# Fitting a nanobody to a DUF2249 domain

The surface this nanobody covers on the DUF2249 domain-containing protein of Rhodospirillum rubrum is a patchwork. A loop bearing a histidine and a tyrosine leads into a helix with two exposed glutamates. Nearby lie a pair of prolines and a largely nonpolar strand with backbone groups available for hydrogen bonding.

Target sequence: MDDDTSPDLDLRGLAPPAPMVAILTRIDEGRATAPFTVTLPHYPAPLFEELERRGWDADVLSVGLDGARLRLFPARRR

Starting nanobody: QVQLQESGGGLVQPGGSLTLSCAASGYTGGIDAMGWFRQAPGKENEGVAAIRNYKGRTTYADSVKGRFTISRDNAKDTVYLRMNSLKPEDTAIYYCASIIWNYETETSDWYWGQGTQVTVSS

Predicted complex (target, then binder):
């Protein structure tokens, strides 16, 4: 798949709040400019509003007791 | 204590339709997501459909896209799964589930119903 922004960025080894911080920092620092996929240890209910504030959106690809997988992408602003 | 009550299961012929409902009670604050999982004999539990509190966004398993529709009432304490074009392979126990975010631990708390049987057979 893709290089440094692998579509399956696996954050399940991280304790709270590190998974959400990692995602938002990547976006805030401009290191993420195209869609990417993340796997999180828990369904990240607070993340969606934070993405919206930054002009991003998410599709929830799967969710279960072992975590959640999302596709994150820049939202269309126009 | 959070409780989920499913209803609407039953026996239906192939090509038929059913609507499941799930009513939540006993929670404080908002429910962050609700949805349906199913387990068929000899198979693993599989996510079917979910609706997020955030903007009412929905997610579906590929196996049910175009046939199943999840929706929620205005009070956001009842979800429905409208199942059309049912196939024998949809036969399973369907479980309602809900997620409430725990701000203390920054993790998801899960709540489950007892399940309702859906059987698709001629």
């Amino acid at each position: 798949m893709d290089d440094d922004t692998s579509p399956d960025l696996d954050l399940r080894g991280l304790a709270p709040p590190a998974p959400m911080v990692a995602i938002l920092t990547r976006i805030d620092e401009g290191r993420a400019t195209a869609p990417f996929t993340v796997t999180l240890p828990h369904y990240p209910a607070p993340l969606f509003e934070e993405l919206e504030r930054r002009g991003w959106d998410a599709d929830v690809l799967s969710v279960g007791l072992d975590g959640a997988r999302l596709r994150l992408f820049p939202a269309r602003r126009r | 204590q959070v409780q989920l009550q499913e209803s609407g299961g039953g026996l239906v012929q192939p090509g038929g339709s059913l609507t499941l409902s799930c009513a939540a009670s006993g929670y404080t604050g908002g429910i962050d997501a609700m949805g349906w999982f199913r387990q068929a004999p000899g198979k693993e539990n599989e996510g079917v459909a979910a609706i997020r509190n955030y903007k009412g966004r929905t997610t579906y398993a590929d196996s049910v896209k175009g046939r199943f529709t999840i929706s929620r009432d205005n009070a956001k304490d009842t979800v429905y799964l409208r199942m059309n074009s049912l196939k024998p392979e949809d036969t399973a126990i369907y479980y309602c589930a809900s997620i409430i975010w725990n701000y203390e631990t920054e993790t998801s708390d899960w709540y489950w119903g007892q399940g309702t049987q859906v059987t698709v057979s001629s």

The structures and effects described here are a structural model's predictions, plausible but unverified by experiment. Numbering runs sequentially along each chain, without an antibody scheme.

At the start, the nanobody's CDR2 loop meets the helix and strand, CDR3 reaches from the prolines to the strand's far end, and CDR1 touches the tyrosine and the beginning of the helix. Each candidate is made from, and compared with, the best design so far, called the template.

## 1. What does E106I do in CDR3?

Prediction: E106I is expected to reduce affinity sharply. The binder's E106 rests against the target's P16, but with isoleucine the nanobody has no reliable placement. A nonpolar residue should suit a proline, so the trouble may be shape: isoleucine branches next to the backbone and could distort the loop.

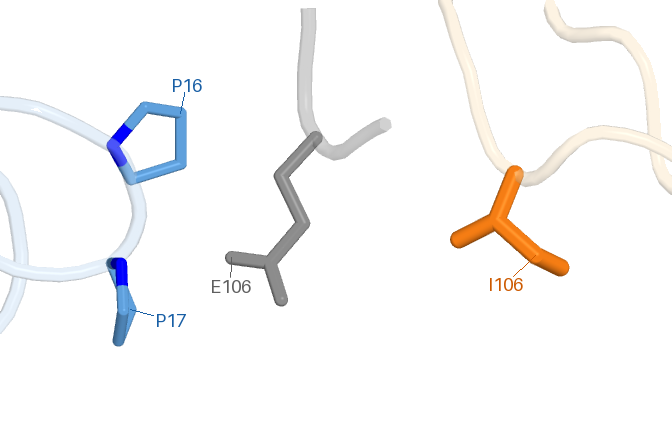
E106I laid onto the template's pose, with the old side chain in gray, the new one in orange and the target's P16 and P17 in blue. Here and below, any dashes link polar atoms that lie close in one sampled model; a bond that most other predictions lack is treated as absent in the text.

## 2. How does K55S fare in CDR2?

Prediction: K55S underperforms in silico. The binder's K55 forms a salt bridge with E52 on the target's helix. Serine, short and uncharged, finds no lasting partner, and the neighboring binder residue Y54 loses contact with the target's F48. The charge pair probably helps hold CDR2 against the helix.

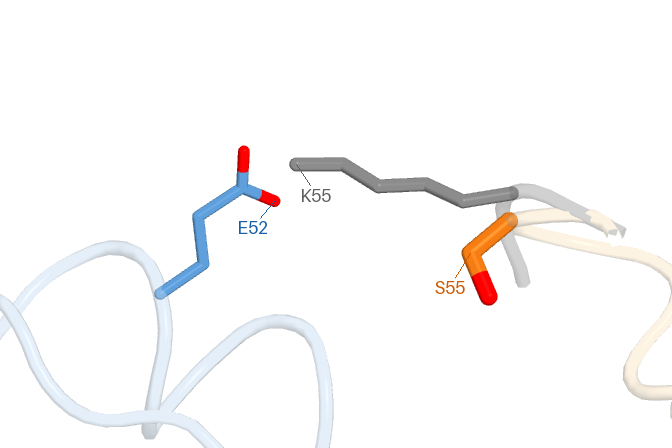
K55S shown with the target's E52.

## 3. What happens with E106M?

Prediction: E106M is expected to enhance affinity, and it joins the template. Where glutamate lay against the target's P16, methionine brushes P16, P17 and M20. These light contacts explain little alone, but a flexible, uncharged chain plausibly suits this nonpolar patch while avoiding isoleucine's crowding near the backbone.

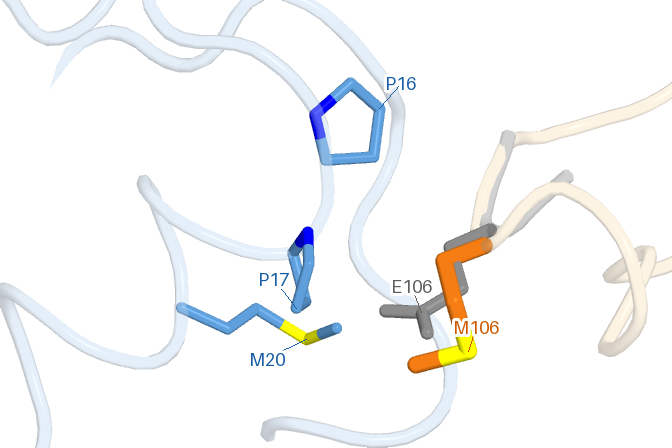
E106M beside the target's P16, P17 and M20.

## 4. What is the effect of S108G?

Prediction: S108G is predicted to be severely damaging. The binder's S108 hydrogen-bonds to the backbone of the target's Y43, whereas glycine only grazes H42 and Y43. Elsewhere, binder W101 gains contact with target H42, but binder T59 loses its bond to the backbone of target V60. Besides removing a hydroxyl, glycine may leave CDR3 too flexible.

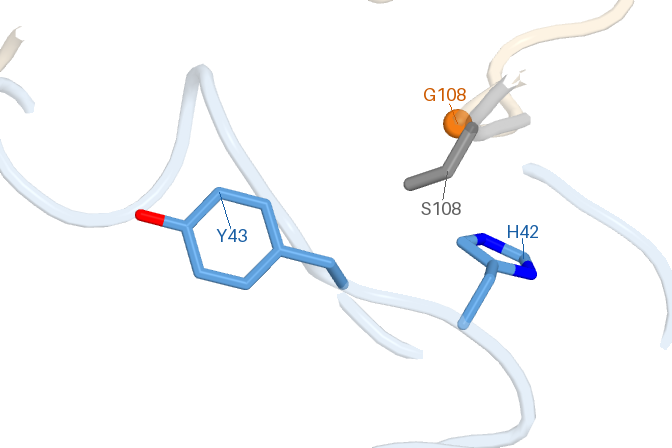
S108G with the target's H42 and Y43.

## 5. How does T59V compare with the template?

Prediction: Modelled affinity is essentially unchanged by T59V, so the template stays. Threonine hydrogen-bonds to the backbone of the target's V60, while the similarly sized valine nestles against V60 and L61. The binder's R52 also loses contact with target Y43 and V60. New nonpolar contact may roughly offset the losses.

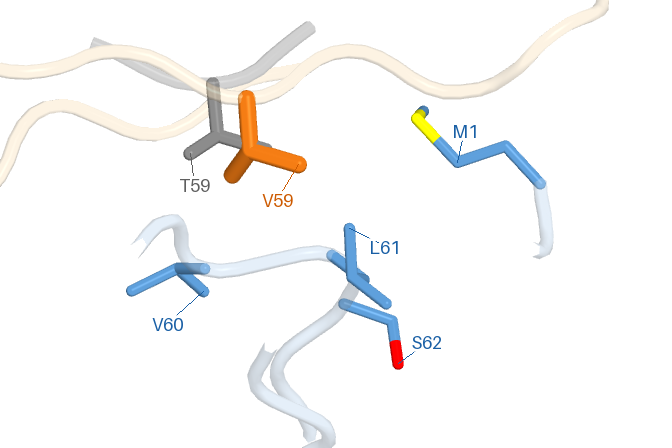
T59V with the target's M1, V60, L61 and S62.

## 6. What follows from W101M?

Prediction: With W101M, predicted affinity decreases steeply. In the template, the binder's W101 spreads across the target's M20, Y43, P44, A45 and P46. With methionine, no trustworthy arrangement of the complex emerges. Being nonpolar is apparently insufficient here, and the site probably needs tryptophan's broad, rigid face, a good partner for proline rings.

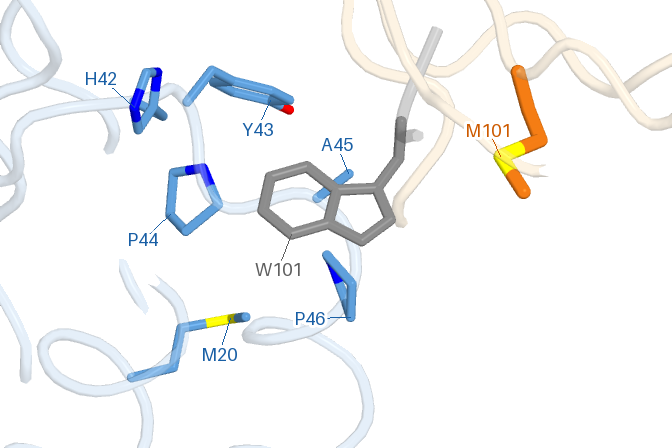
W101M overlaid on the template's pose, with the target's M20, H42, Y43, P44, A45 and P46.

## 7. What do R57V + S108Y do together?

Prediction: R57V + S108Y underperforms badly in silico. The edits remove the salt bridge from binder R57 to target D57 and the serine that bonds to the backbone of target Y43. The nanobody's position becomes uncertain, leaving no new contacts to interpret. Lost charge, added bulk or both could be responsible.

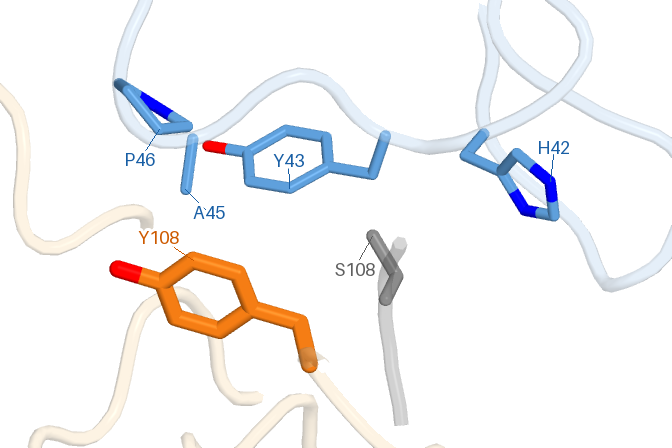
S108Y overlaid on the template's pose, with the target's H42, Y43, A45 and P46.

## 8. How does the design respond to T107I?

Prediction: T107I is expected to reduce affinity greatly. The binder's T107 touches the target's P16 and H42, and the isoleucine variant cannot be placed with confidence. Both residues branch near the backbone, so the likelier causes are isoleucine's extra size or its lack of a hydroxyl.

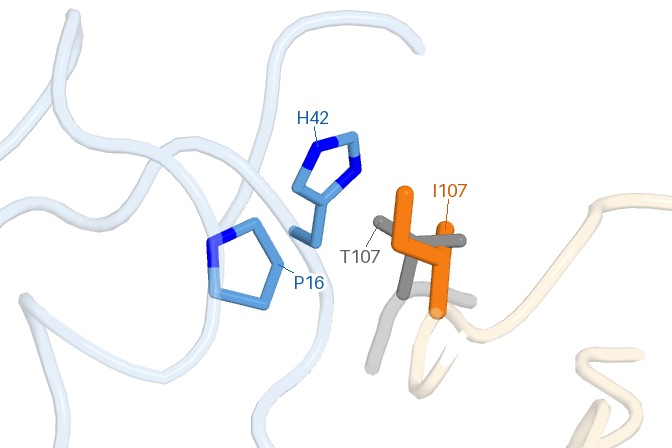
T107I with the target's P16 and H42.

## 9. What comes of G29Q + R52Q?

Prediction: G29Q + R52Q outperforms the template in silico, and both edits carry forward. Binder position 29, in CDR1, has no consistent target contact before or after. In CDR2, R52 lay against the target's Y43, F48 and V60 and bonded to the backbone of A58. Q52 concentrates on target Y43, both touching it and hydrogen-bonding to it, while binder T59 gains contact with target L61.

A neutral amide may suit these mostly nonpolar surroundings better than a charge does. Since the edits arrive together, however, neither can take the credit alone.

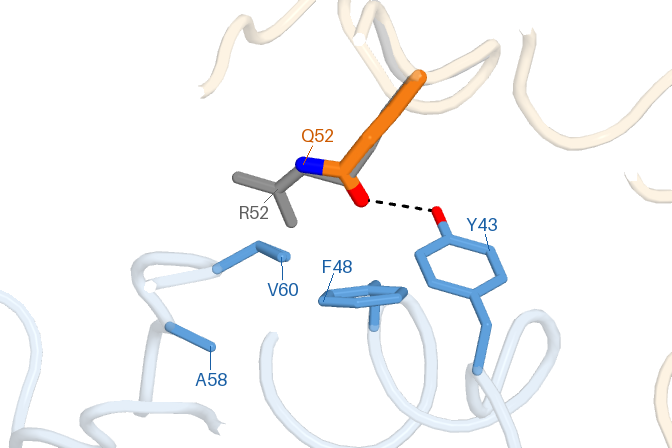
R52Q with the target's Y43, F48, A58 and V60.

## 10. How does M106F + S108A fare?

Prediction: M106F + S108A is predicted to be tolerated, with no clear gain, and is not kept. Phenylalanine settles against the target's P17, replacing methionine's light touches. Alanine gives up serine's bond to target Y43 but uses its own backbone to bond to H42, and binder T59 slips off target L61. The serine hydroxyl seems dispensable in this pairing, although one edit could be masking the other.

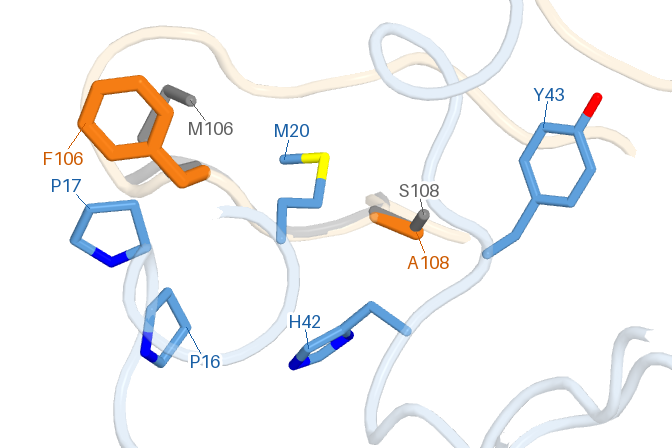
M106F + S108A with the target's P16, P17, M20, H42 and Y43.

## 11. What does T59Y do along the strand?

Prediction: Computed affinity decreases with T59Y. Threonine contacts the target's V60 and L61 and bonds to the V60 backbone. Tyrosine lies farther along, on L61 and S62, and binder W101 picks up target H42. Because valine gives up the same bond without evident cost, the ring's bulk and its departure from V60 are the likelier problems.

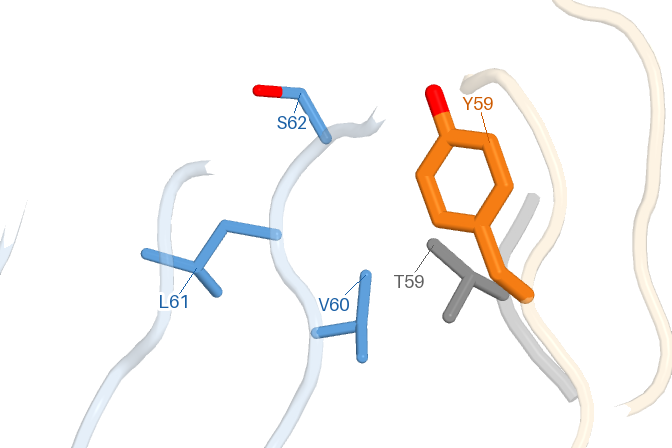
T59Y beside the target's V60, L61 and S62.

## 12. What is the effect of N53K?

Prediction: N53K leaves predicted affinity about level and is not adopted. Neither asparagine nor lysine engages the target in a sustained way. The target's helix is acidic, but an added positive charge presumably helps little unless it reaches a partner.

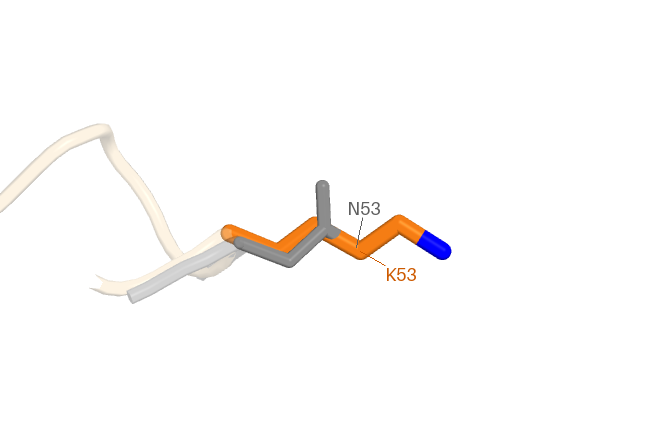
N53K, with no target residue close enough to draw.

## 13. What happens with T105S?

Prediction: T105S performs on a par with the template in silico, so threonine stays. Both side chains merely skim the target's P16, which suggests that threonine's extra methyl group adds little at this edge of the interface.

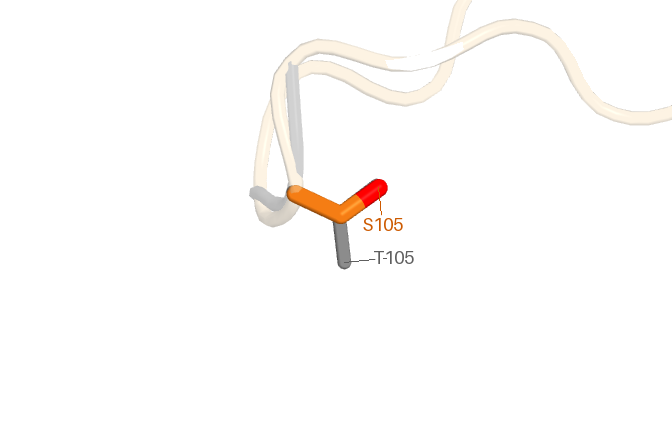
T105S, with no target residue near enough to be shown.

## 14. How does S108E compare?

Prediction: S108E is expected to reduce affinity. Glutamate keeps a hydrogen bond to the backbone of the target's Y43, adds one to H42 and leans on both residues, so the contacts do not explain the decline. Fitting a longer, charged chain here may cost more than its new interactions return.

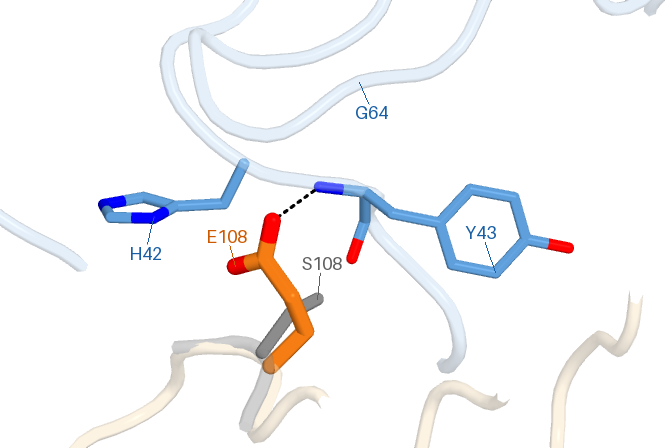
S108E with the target's H42, Y43 and G64.

## 15. What follows from Q52F?

Prediction: Modelled affinity holds roughly steady with Q52F, and the template keeps glutamine. Phenylalanine trades the hydrogen bond to the target's Y43 for nonpolar contact with Y43, V60 and V63.

Its neighbors rearrange too. Binder Y54 leaves target E49 and E52 to bond with D57, which also forms a salt bridge with binder K55. Binder T59 gains a bond to the backbone of target L61, while binder A33 loses target Y43. These gains and losses appear to cancel.

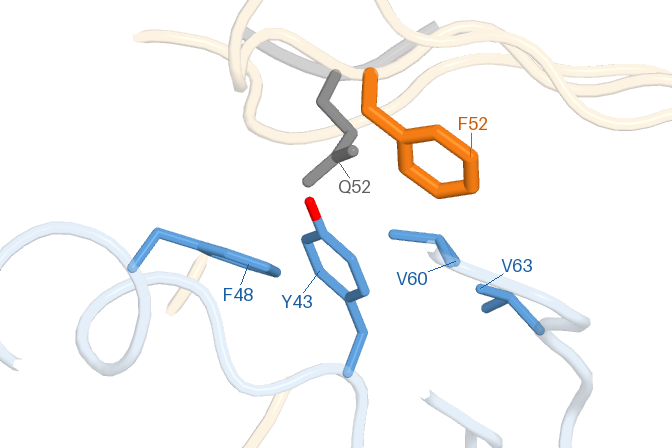
Q52F with the target's Y43, F48, V60 and V63.

## 16. What does I99K do in CDR3?

Prediction: I99K is predicted to be highly damaging. The binder's I99 sits against the target's Y43, and the lysine variant yields no dependable complex. Lysine would probably bury a charge where isoleucine provides a nonpolar surface for the ring.

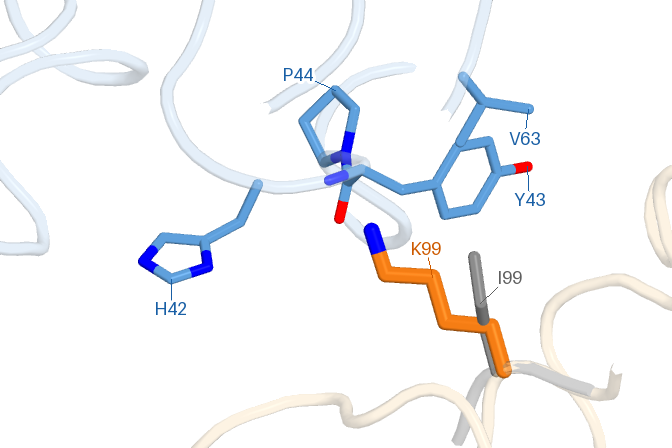
I99K overlaid on the template's pose, with the target's H42, Y43, P44 and V63.

## 17. How does the design respond to T59N?

Prediction: T59N is predicted to be tolerated, without displacing the template. Asparagine stays against the target's V60 but loses threonine's backbone bond and its contact with L61, while binder Q52 gains contact with V60. As with valine, a compact residue touching V60 seems sufficient.

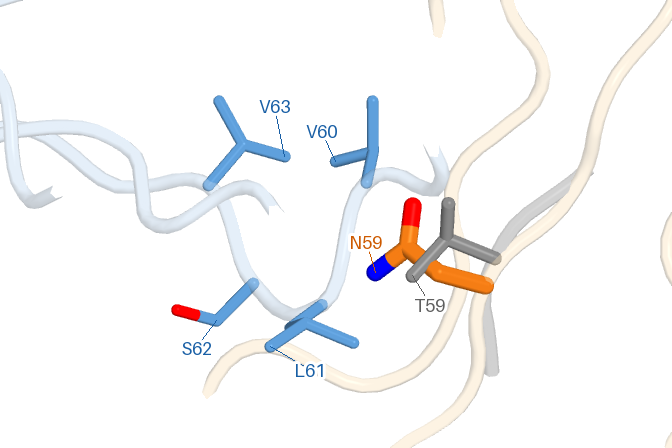
T59N with the target's V60, L61, S62 and V63.

## 18. What comes of Y103W?

Prediction: Y103W makes little difference to computed affinity and is set aside. Tyrosine and tryptophan both rest on the target's P46. The larger ring finds no additional partner, so tyrosine probably already supplies as much aromatic surface as this proline can use.

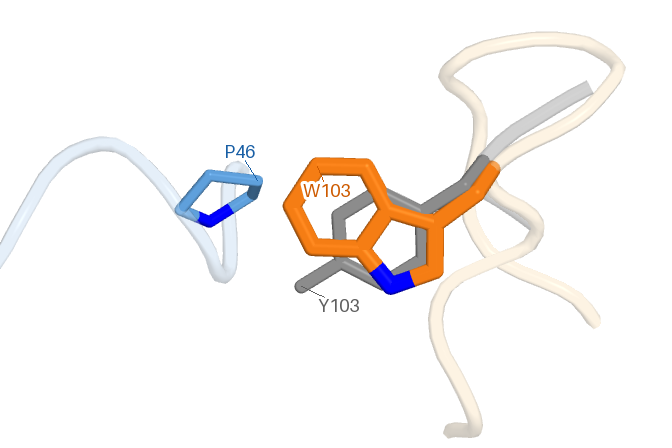
Y103W beside the target's P46.

## 19. How does A33L fare in CDR1?

Prediction: With A33L, predicted affinity increases, and the edit enters the template. Alanine touches the target's Y43, and leucine keeps that contact while reaching V63 as well. The binder's F37 loses contact with target G64, but filling the space between Y43 and V63 with a nonpolar chain plausibly outweighs that.

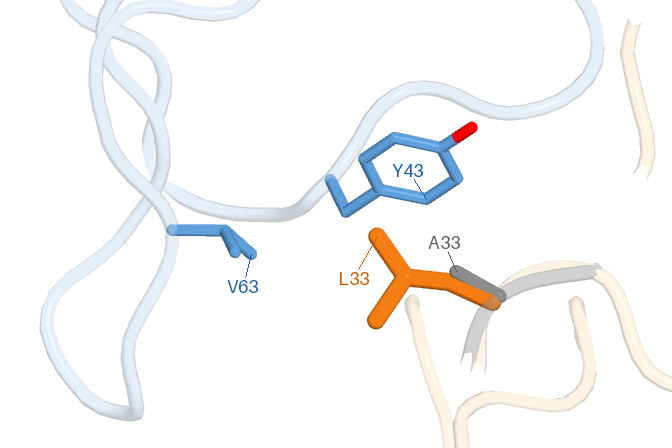
A33L with the target's Y43 and V63.

## The resulting design

The best design overall carries G29Q + A33L + R52Q + E106M. It far outperforms the starting nanobody in silico, and its interface is modelled with confidence.

Final sequence: QVQLQESGGGLVQPGGSLTLSCAASGYTQGIDLMGWFRQAPGKENEGVAAIQNYKGRTTYADSVKGRFTISRDNAKDTVYLRMNSLKPEDTAIYYCASIIWNYETMTSDWYWGQGTQVTVSS

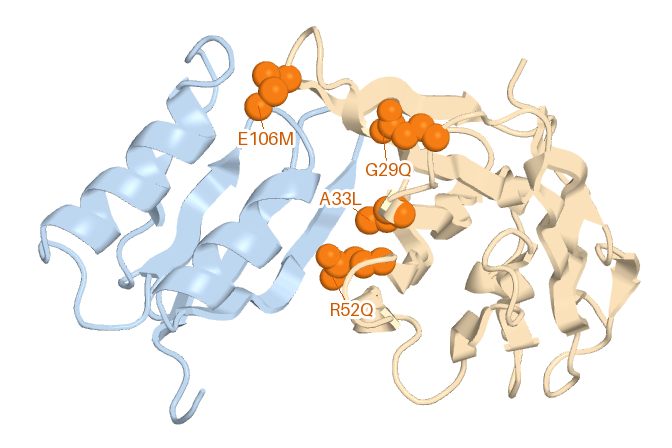
The whole final complex, with the target in pale blue, the binder in pale orange and the side chains that differ from the start as orange spheres.

## What this target wants from a binder

The predictions favor uncharged, mostly nonpolar company for the target's Y43. On the binder, that means isoleucine at 99, leucine at 33 to reach target V63, and glutamine or phenylalanine at 52. Aromatic faces suit the region around target P46, with tryptophan at binder position 101 and either tyrosine or tryptophan at 103. The binder's W110 and W112 cover the target from V63 to L65, although no edit tests them.

The acidic patches appear to favor positive partners within reach: binder K55 for target E52 and, less certainly because it is never edited alone, binder R57 for target D57. Beside them, binder Y54 lies on the helix. Along the strand, binder position 59 accepts compact threonine, valine or asparagine better than bulky tyrosine.

In CDR3, the predictions favor methionine at 106 by the target's prolines, threonine at 107 and a small residue at 108, either serine or possibly alanine. They argue against isoleucine at 106 or 107, glycine or glutamate at 108, lysine at 99, and trading the broad ring of W101 for a flexible chain.